Tuning a nanobody against a DUF3081 protein

The starting design is a 120-residue nanobody that sits with its three binding loops, the CDRs, against the beta strands of a DUF3081 domain-containing protein. All structures and binding outcomes here are predictions from modelled complexes, with nothing measured.

Target: MKHTLLRIANELNELILHSDARIECQFARHNDETFTVYLLHFDDRYELCISHLSISTNYSDEEAQEIYEQMKRVIAGEELINE

Starting nanobody: QVQLQESGGGLVQAGGSLRLSCAASGSIRSILDAGWYRQAPGKQRELVAHSEGPRSINYADSVKGRFTISRDNAKNTVYLQMNSLKPEDTAVYYCNAYIFLRNGYSEDYWGQGTQVTVSS

Structure prediction before any mutation:
């Protein structure tokens, strides 16, 4: 999963560079040795003007892929994060 | 400068319910991850429930169907609804959160713990 997460993080950074969406991508190591990629989306349509998605190294490949596809749609401006 | 404060613990009879709250205060922009852990005397701290945002919630097998994690982002508060409590749920319950701060960094915080005691 770590190498899949690294590939996802690199692809997200490339997509963010070409998007007008207000996005921050964070890559974090946690104390339990899991790694998480957070996609922070800043948009006034959210109640707190921010929402996020995340993928962790303890996710299944299917779960990670589904969230990654959602992340791409958010970066492209196609949807908001349903919280 | 962020503090997590748990509340809602106490003594309850088996079969009862409790609702724990974890209020985060300080320079908080957003709570990213939040979770509840517990530690009984002589045991290691264990995960009870964890939320990594709107799409990912995980529970320990021993609490599935009985406990529910939730949050109110406007109040920076995380909850644990505990139903059908058993004596083996007796432990100190700790709140943990990974928080996006107003200064642009994200950090882990732990609360001080709240005691839950379930009598038979």
């Amino acid at each position: 999963m770590k190498h899949t997460l690294l590939r996802i993080a690199n692809e997200l950074n490339e997509l963010i560079l070409h998007s007008d969406a207000r996005i921050e991508c964070q890559f974090a190591r946690h104390n339990d040795e899991t790694f998480t990629v957070y996609l922070l989306h800043f948009d006034d349509r959210y109640e707190l003007c921010i929402s996020h998605l995340s993928i962790s190294t303890n996710y299944s490949d299917e779960e990670a892929q589904e969230i990654y596809e959602q992340m791409k749609r958010v970066i492209a401006g196609e949807e908001l994060i349903n919280e | 400068q962020v503090q997590l404060q748990e509340s809602g613990g106490g003594l309850v009879q088996a079969g009862g319910s409790l609702r724990l709250s974890c209020a985060a205060s300080g320079s908080i922009r957003s709570i990213l991850d939040a979770g509840w852990y517990r530690q009984a005397p002589g045991k290691q701290r264990e995960l009870v429930a964890h939320s990594e945002g709107p799409r990912s919630i995980n529970y320990a097998d021993s609490v599935k169907g009985r406990f529910t994690i939730s949050r109110d982002n406007a109040k920076n508060t995380v909850y644990l609804q505990m139903n059908s409590l058993k004596p083996e749920d007796t432990a100190v319950y700790y709140c943990n959160a990974y928080i996006f701060l107003r200064n642009g960094y994200s950090e882990d915080y732990w609360g001080q713990g709240t005691q839950v005691t379930v009598s038979s």

Residues are numbered sequentially along each chain, without an antibody numbering scheme. CDR1 lies over the target's Tyr38, Ile50 and His52, with the binder's Arg29 hydrogen bonding to the backbone of target Leu48. CDR2 reaches the target's Ser54, Ser56 and Tyr59, while CDR3 covers a stretch that includes its Gln26, His30, Leu40 and Phe42.

The first design is Pro54Thr/Gly104Asn. In CDR2, Pro54 rests on the target's Glu83, and in CDR3, Gly104 grazes its Glu24 and Gln26. The pair scores below the start. Both new residues only brush the target, and the binder's Arg29 loses its contacts. Proline's rigidity may have helped shape the loop, but either swap could be responsible.

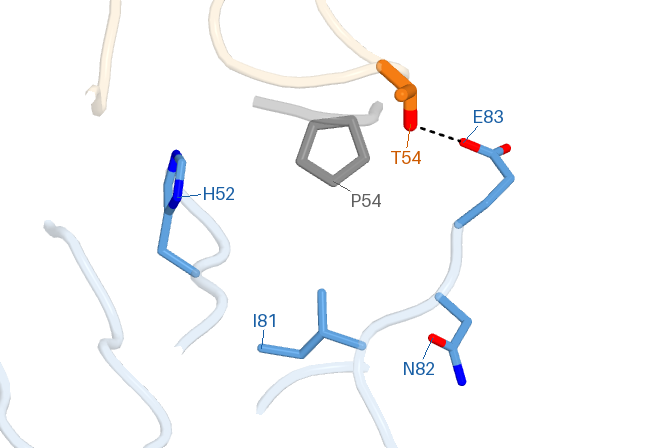
Pro54Thr near target His52, Ile81, Asn82 and Glu83, with the old side chain gray, the new one orange and the target's residues blue. Throughout, dashed lines are the polar contacts of just the one model drawn; the text follows the consensus of the predictions, so the two can differ.

Phe100Ile changes a CDR3 ring that lies against the target's Leu40, Phe42 and Ile50. Predicted affinity is far lower. Isoleucine makes only glancing contact with target Gln26 and Leu40. It is hydrophobic too, but probably too short to span this patch.

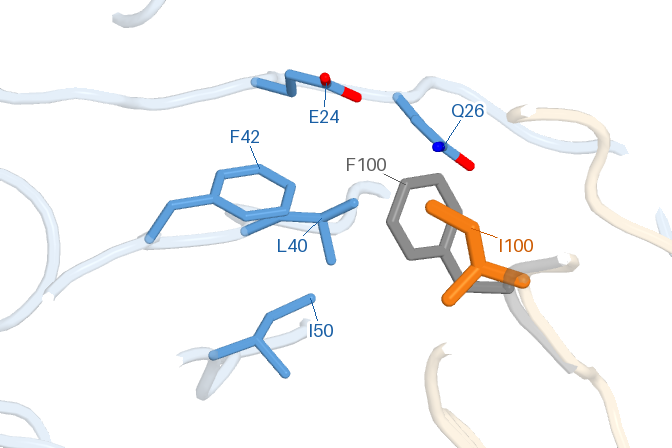
Phe100Ile with target Glu24, Gln26, Leu40, Phe42 and Ile50.

Ser30Gly removes a small CDR1 side chain that touches the target's Ile50. The predicted effect is strongly negative, and the model finds no convincing placement for the nanobody. Glycine may both give up the contact and make the loop too flexible.

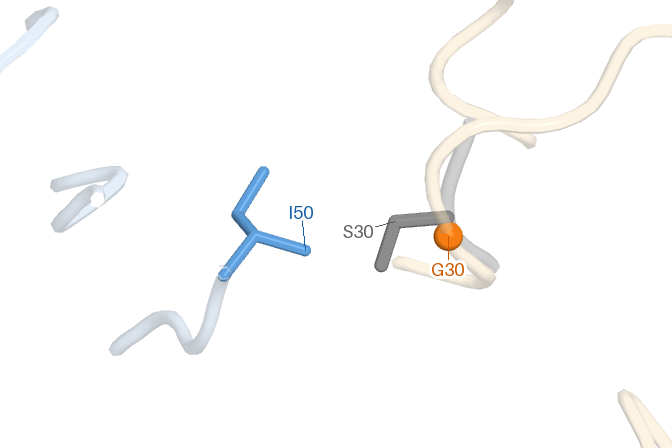
Ser30Gly beside target Ile50.

Asp33Lys/Glu52Phe replaces two acidic residues. Asp33 in CDR1 touches and hydrogen bonds to the target's Tyr38, while Glu52 in CDR2 bonds to its Ser54, Ser56 and Tyr59. The modelled interface deteriorates sharply. The lysine forms a salt bridge with target Asp32, and the phenylalanine spreads across target Tyr38, Tyr59 and their neighbours. These gains apparently cannot repay the lost hydrogen bonds and the binder's lost Arg29 contacts.

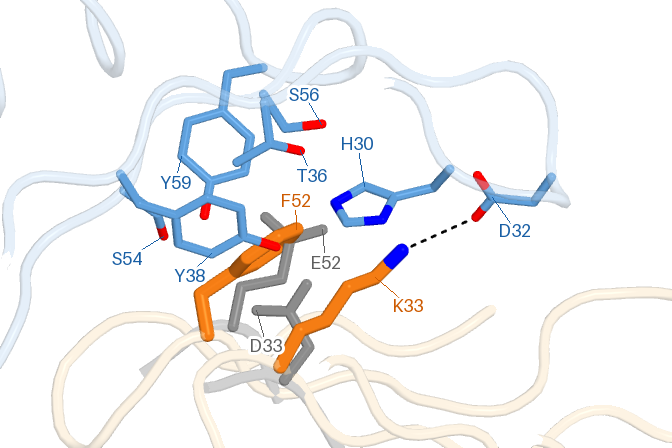
Asp33Lys/Glu52Phe among target His30, Asp32, Thr36, Tyr38, Ser54, Ser56 and Tyr59.

Next is Leu32Gln/Ser106Gln. Leu32 in CDR1 nestles against the target's Tyr38 and His52, and Ser106 in CDR3 hydrogen bonds to its Gln26. By the model, this design is much less likely to bind, and its position is uncertain. A polar amide may sit poorly against those rings, or the longer residue at 106 may not fit.

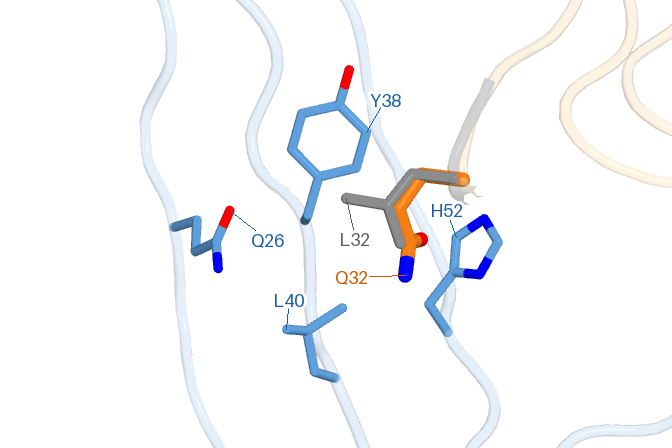
Leu32Gln, laid onto the earlier design's pose, with target Gln26, Tyr38, Leu40 and His52.

Gly53Ser/Ser56His alters CDR2, where Gly53 has no lasting contact and Ser56 touches and hydrogen bonds to the target's Tyr59. It scores above the start and becomes the best design so far. The new histidine lies against target Tyr59 and Ile67, suggesting that a ring covers this spot more fully. Ser53 makes no steady contact but could influence the loop's shape, so the credit stays with the pair.

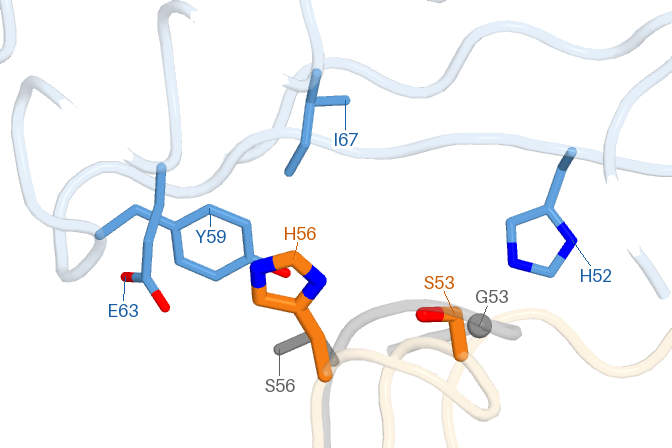
Gly53Ser/Ser56His with target His52, Tyr59, Glu63 and Ile67.

On that new background, Leu101Phe enlarges a CDR3 residue with no consistent target contact. The predicted effect is negative. Phenylalanine finds no partner either, and the contacts do not explain the drop.

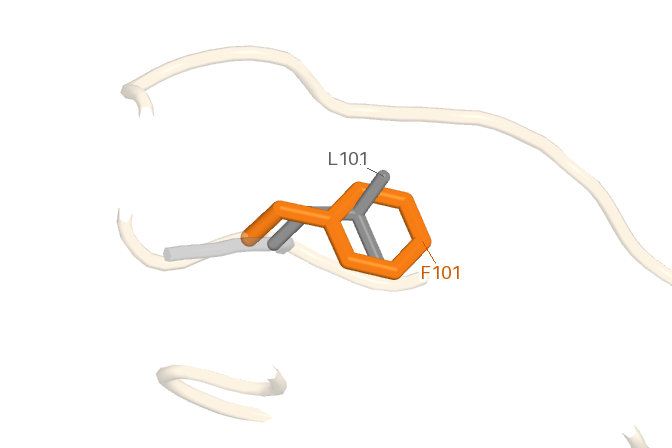
Leu101Phe, with no target residue close enough to be drawn.

Asp33Gln puts a longer, neutral side chain where aspartate touches and bonds to the target's Tyr38. Predicted affinity is lower. Glutamine keeps the hydrogen bond but no longer fits closely against the ring, so aspartate's compact shape or its charge may matter as well.

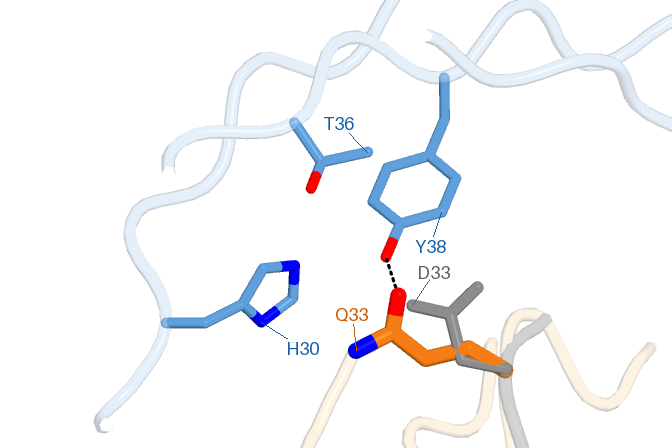
Asp33Gln with target His30, Thr36 and Tyr38.

Ile31Gln/Leu32Asn makes two CDR1 residues polar. Ile31 only skims the target's His52, whereas Leu32 presses on both His52 and Tyr38 there. The design scores far below the best design so far, and no reliable complex emerges. Losing leucine's nonpolar surface is a plausible cause, though Ile31 might also support the loop.

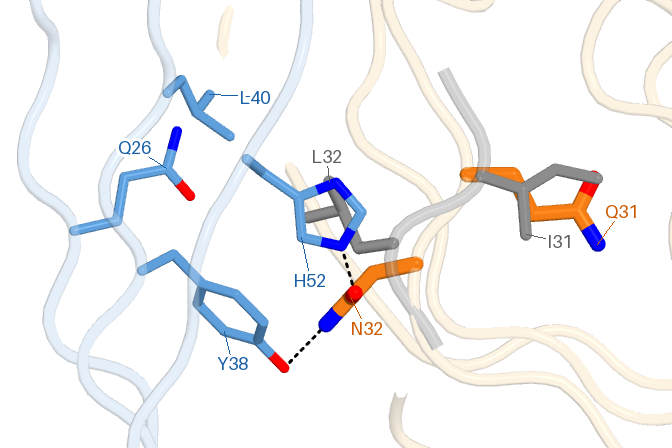
Ile31Gln/Leu32Asn near target Gln26, Tyr38, Leu40 and His52.

Glu52Ile swaps a residue that now leans on the target's Tyr59 and makes a backbone hydrogen bond to its His52. Binding is predicted to be much weaker. Isoleucine still meets target Tyr59, but the backbone bond is gone. A branched, nonpolar side chain may suit this hydroxyl-rich area poorly, although the contacts offer only a partial explanation.

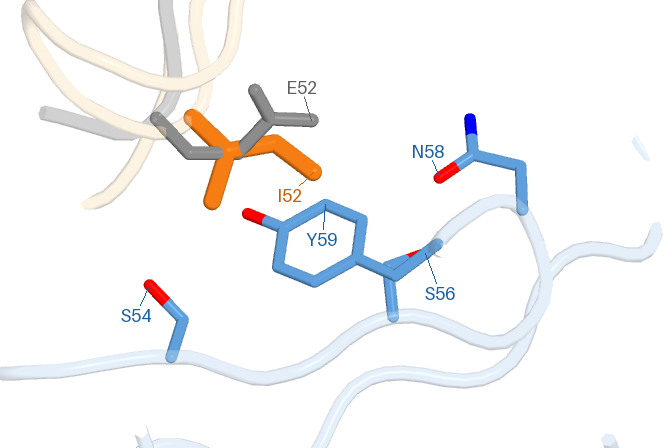
Glu52Ile with target Ser54, Ser56, Asn58 and Tyr59.

Phe100Ile comes up again, now alongside the altered CDR2, with the original ring still on the target's Leu40, Phe42 and Ile50. The modelled interface deteriorates badly. Isoleucine again only skims the surface. The same result on two backgrounds suggests that the ring's breadth is what counts.

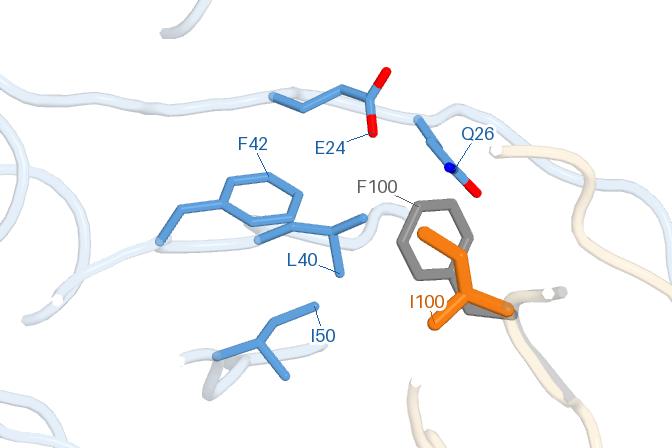
Phe100Ile with target Glu24, Gln26, Leu40, Phe42 and Ile50.

In Arg55Leu/Tyr98Asn, the outgoing CDR2 arginine has no regular partner, while the CDR3 tyrosine lies against the target's His30 and Tyr38. The model rates this design far less likely to bind and cannot place it with confidence. The missing aromatic ring is the likelier cause, but the swaps are not tested separately.

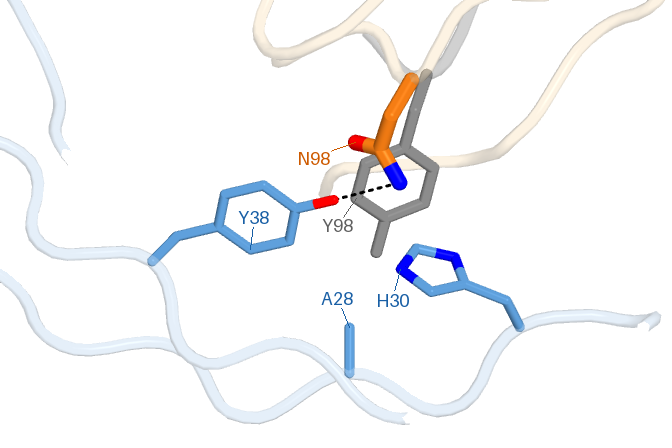
Tyr98Asn with target Ala28, His30 and Tyr38.

Ser30Arg puts a long, charged side chain where serine touches the target's Ile50. Predicted affinity is higher, and the swap is carried forward. Arginine keeps that contact, extends along target Ser51, and hydrogen bonds to the target's His52 and Ile50 backbone. Its nonpolar stem and polar tip seem well matched to this strand.

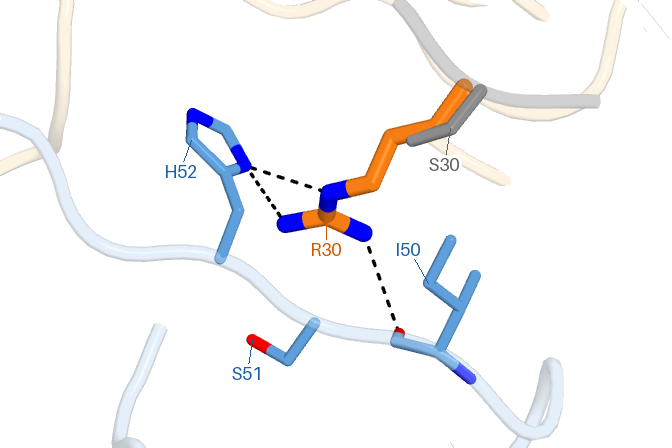
Ser30Arg with target Ile50, Ser51 and His52.

Asp33Phe/His56Trp introduces two large aromatics. Asp33 bonds to the target's Tyr38, and His56 at this stage rests on its Tyr59 and bonds to its Glu63. The predicted effect is heavily negative. Phenylalanine hardly reaches the target, and tryptophan keeps only the Tyr59 contact. The added bulk appears not to compensate for the lost hydrogen bonds.

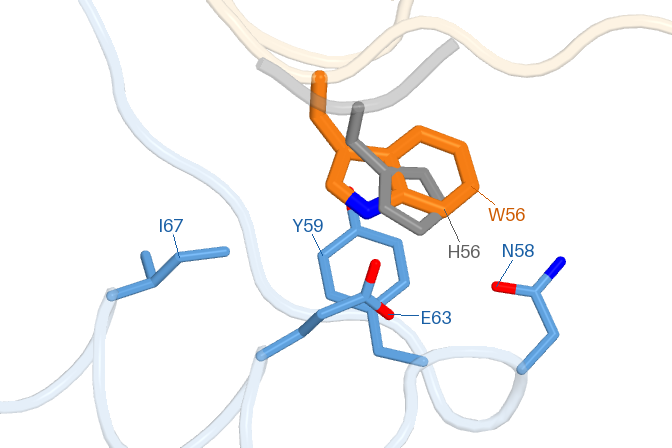
His56Trp with target Asn58, Tyr59, Glu63 and Ile67.

Arg30Ser/Asp33Leu takes the arginine off the target's Ile50, Ser51 and His52, and the aspartate off its Tyr38. The result scores well below the best design so far, by a large margin. The nanobody shifts, leaving the serine just brushing target His52 and the leucine against target His30. Undoing the earlier gain probably costs something, and leucine cannot hydrogen bond to the tyrosine.

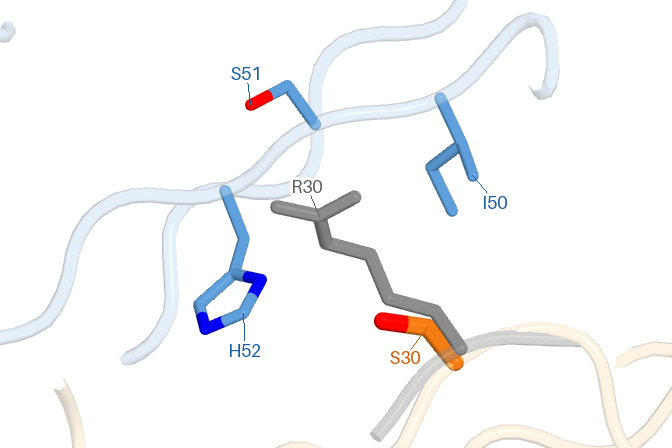
Arg30Ser with target Ile50, Ser51 and His52.

Gly104His adds a side chain where glycine makes faint contact with the target's Gln26. The modelled interface improves, and this swap is kept. Histidine lies against target Glu24 and hydrogen bonds to it, while its backbone bonds to target Gln26, which the binder's Phe100 now touches too. A ring that can donate a hydrogen bond seems to suit this acidic spot.

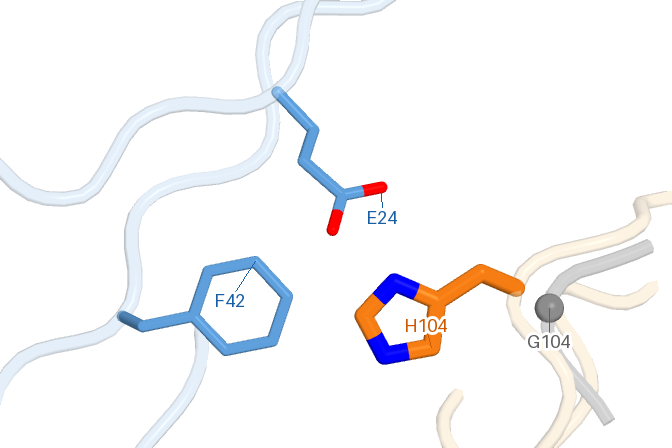
Gly104His with target Glu24 and Phe42.

Leu32Ala/Tyr98Gly trims two side chains that share the target's Tyr38, with Leu32 also on its His52 and Tyr98 on its His30. Predicted affinity falls steeply. The nanobody moves, alanine offers only a backbone bond to target His52, and glycine makes no steady contact. The binder's Asp33 also loses target Tyr38, suggesting that these residues hold one another in place.

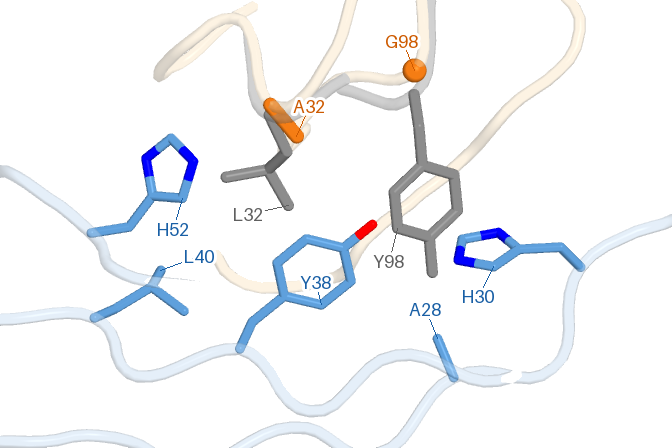
Leu32Ala/Tyr98Gly with target Ala28, His30, Tyr38, Leu40 and His52.

The best design overall carries Ser30Arg/Gly53Ser/Ser56His/Gly104His. It scores far above the start, and the model is confident in its interface. In that complex, the binder's Arg30 also forms a salt bridge with target Glu83, and the framework contributes through Asn73 on target Glu83 and Ala74 on target Leu48.

Final nanobody: QVQLQESGGGLVQAGGSLRLSCAASGSIRRILDAGWYRQAPGKQRELVAHSESPRHINYADSVKGRFTISRDNAKNTVYLQMNSLKPEDTAVYYCNAYIFLRNHYSEDYWGQGTQVTVSS

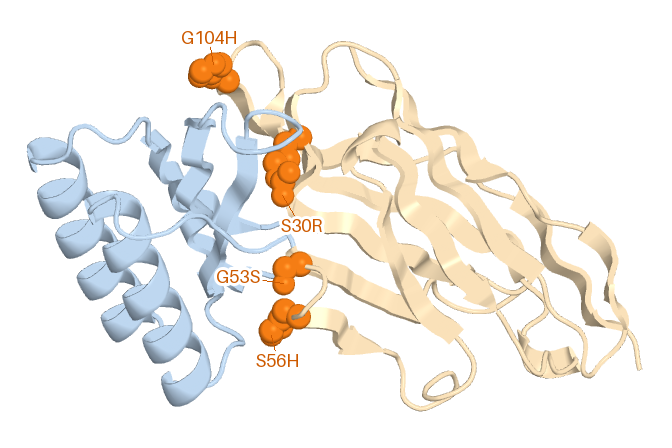
The whole final complex, with the target pale blue, the binder pale orange and the side chains that differ from the start as orange spheres.

For this target, the predictions favor a broad aromatic at binder position 100, covering the target's Leu40, Phe42 and Ile50. Around target Tyr38 they favor keeping the binder's short, hydrogen-bonding Asp33 together with Leu32 and Tyr98, though those last two were only changed in pairs with other swaps. Farther out, they favor side chains that can both pack and hydrogen bond: Arg30 along the target's Ile50 to His52, His104 at its Glu24, and Glu52 and His56 at its Tyr59, with His56 accompanied by Ser53. The predictions argue against shrinking the central side chains, putting glycine at position 30, replacing the binder's acidic contacts with hydrophobic ones, and adding bulk at position 101, where it does not reach the target.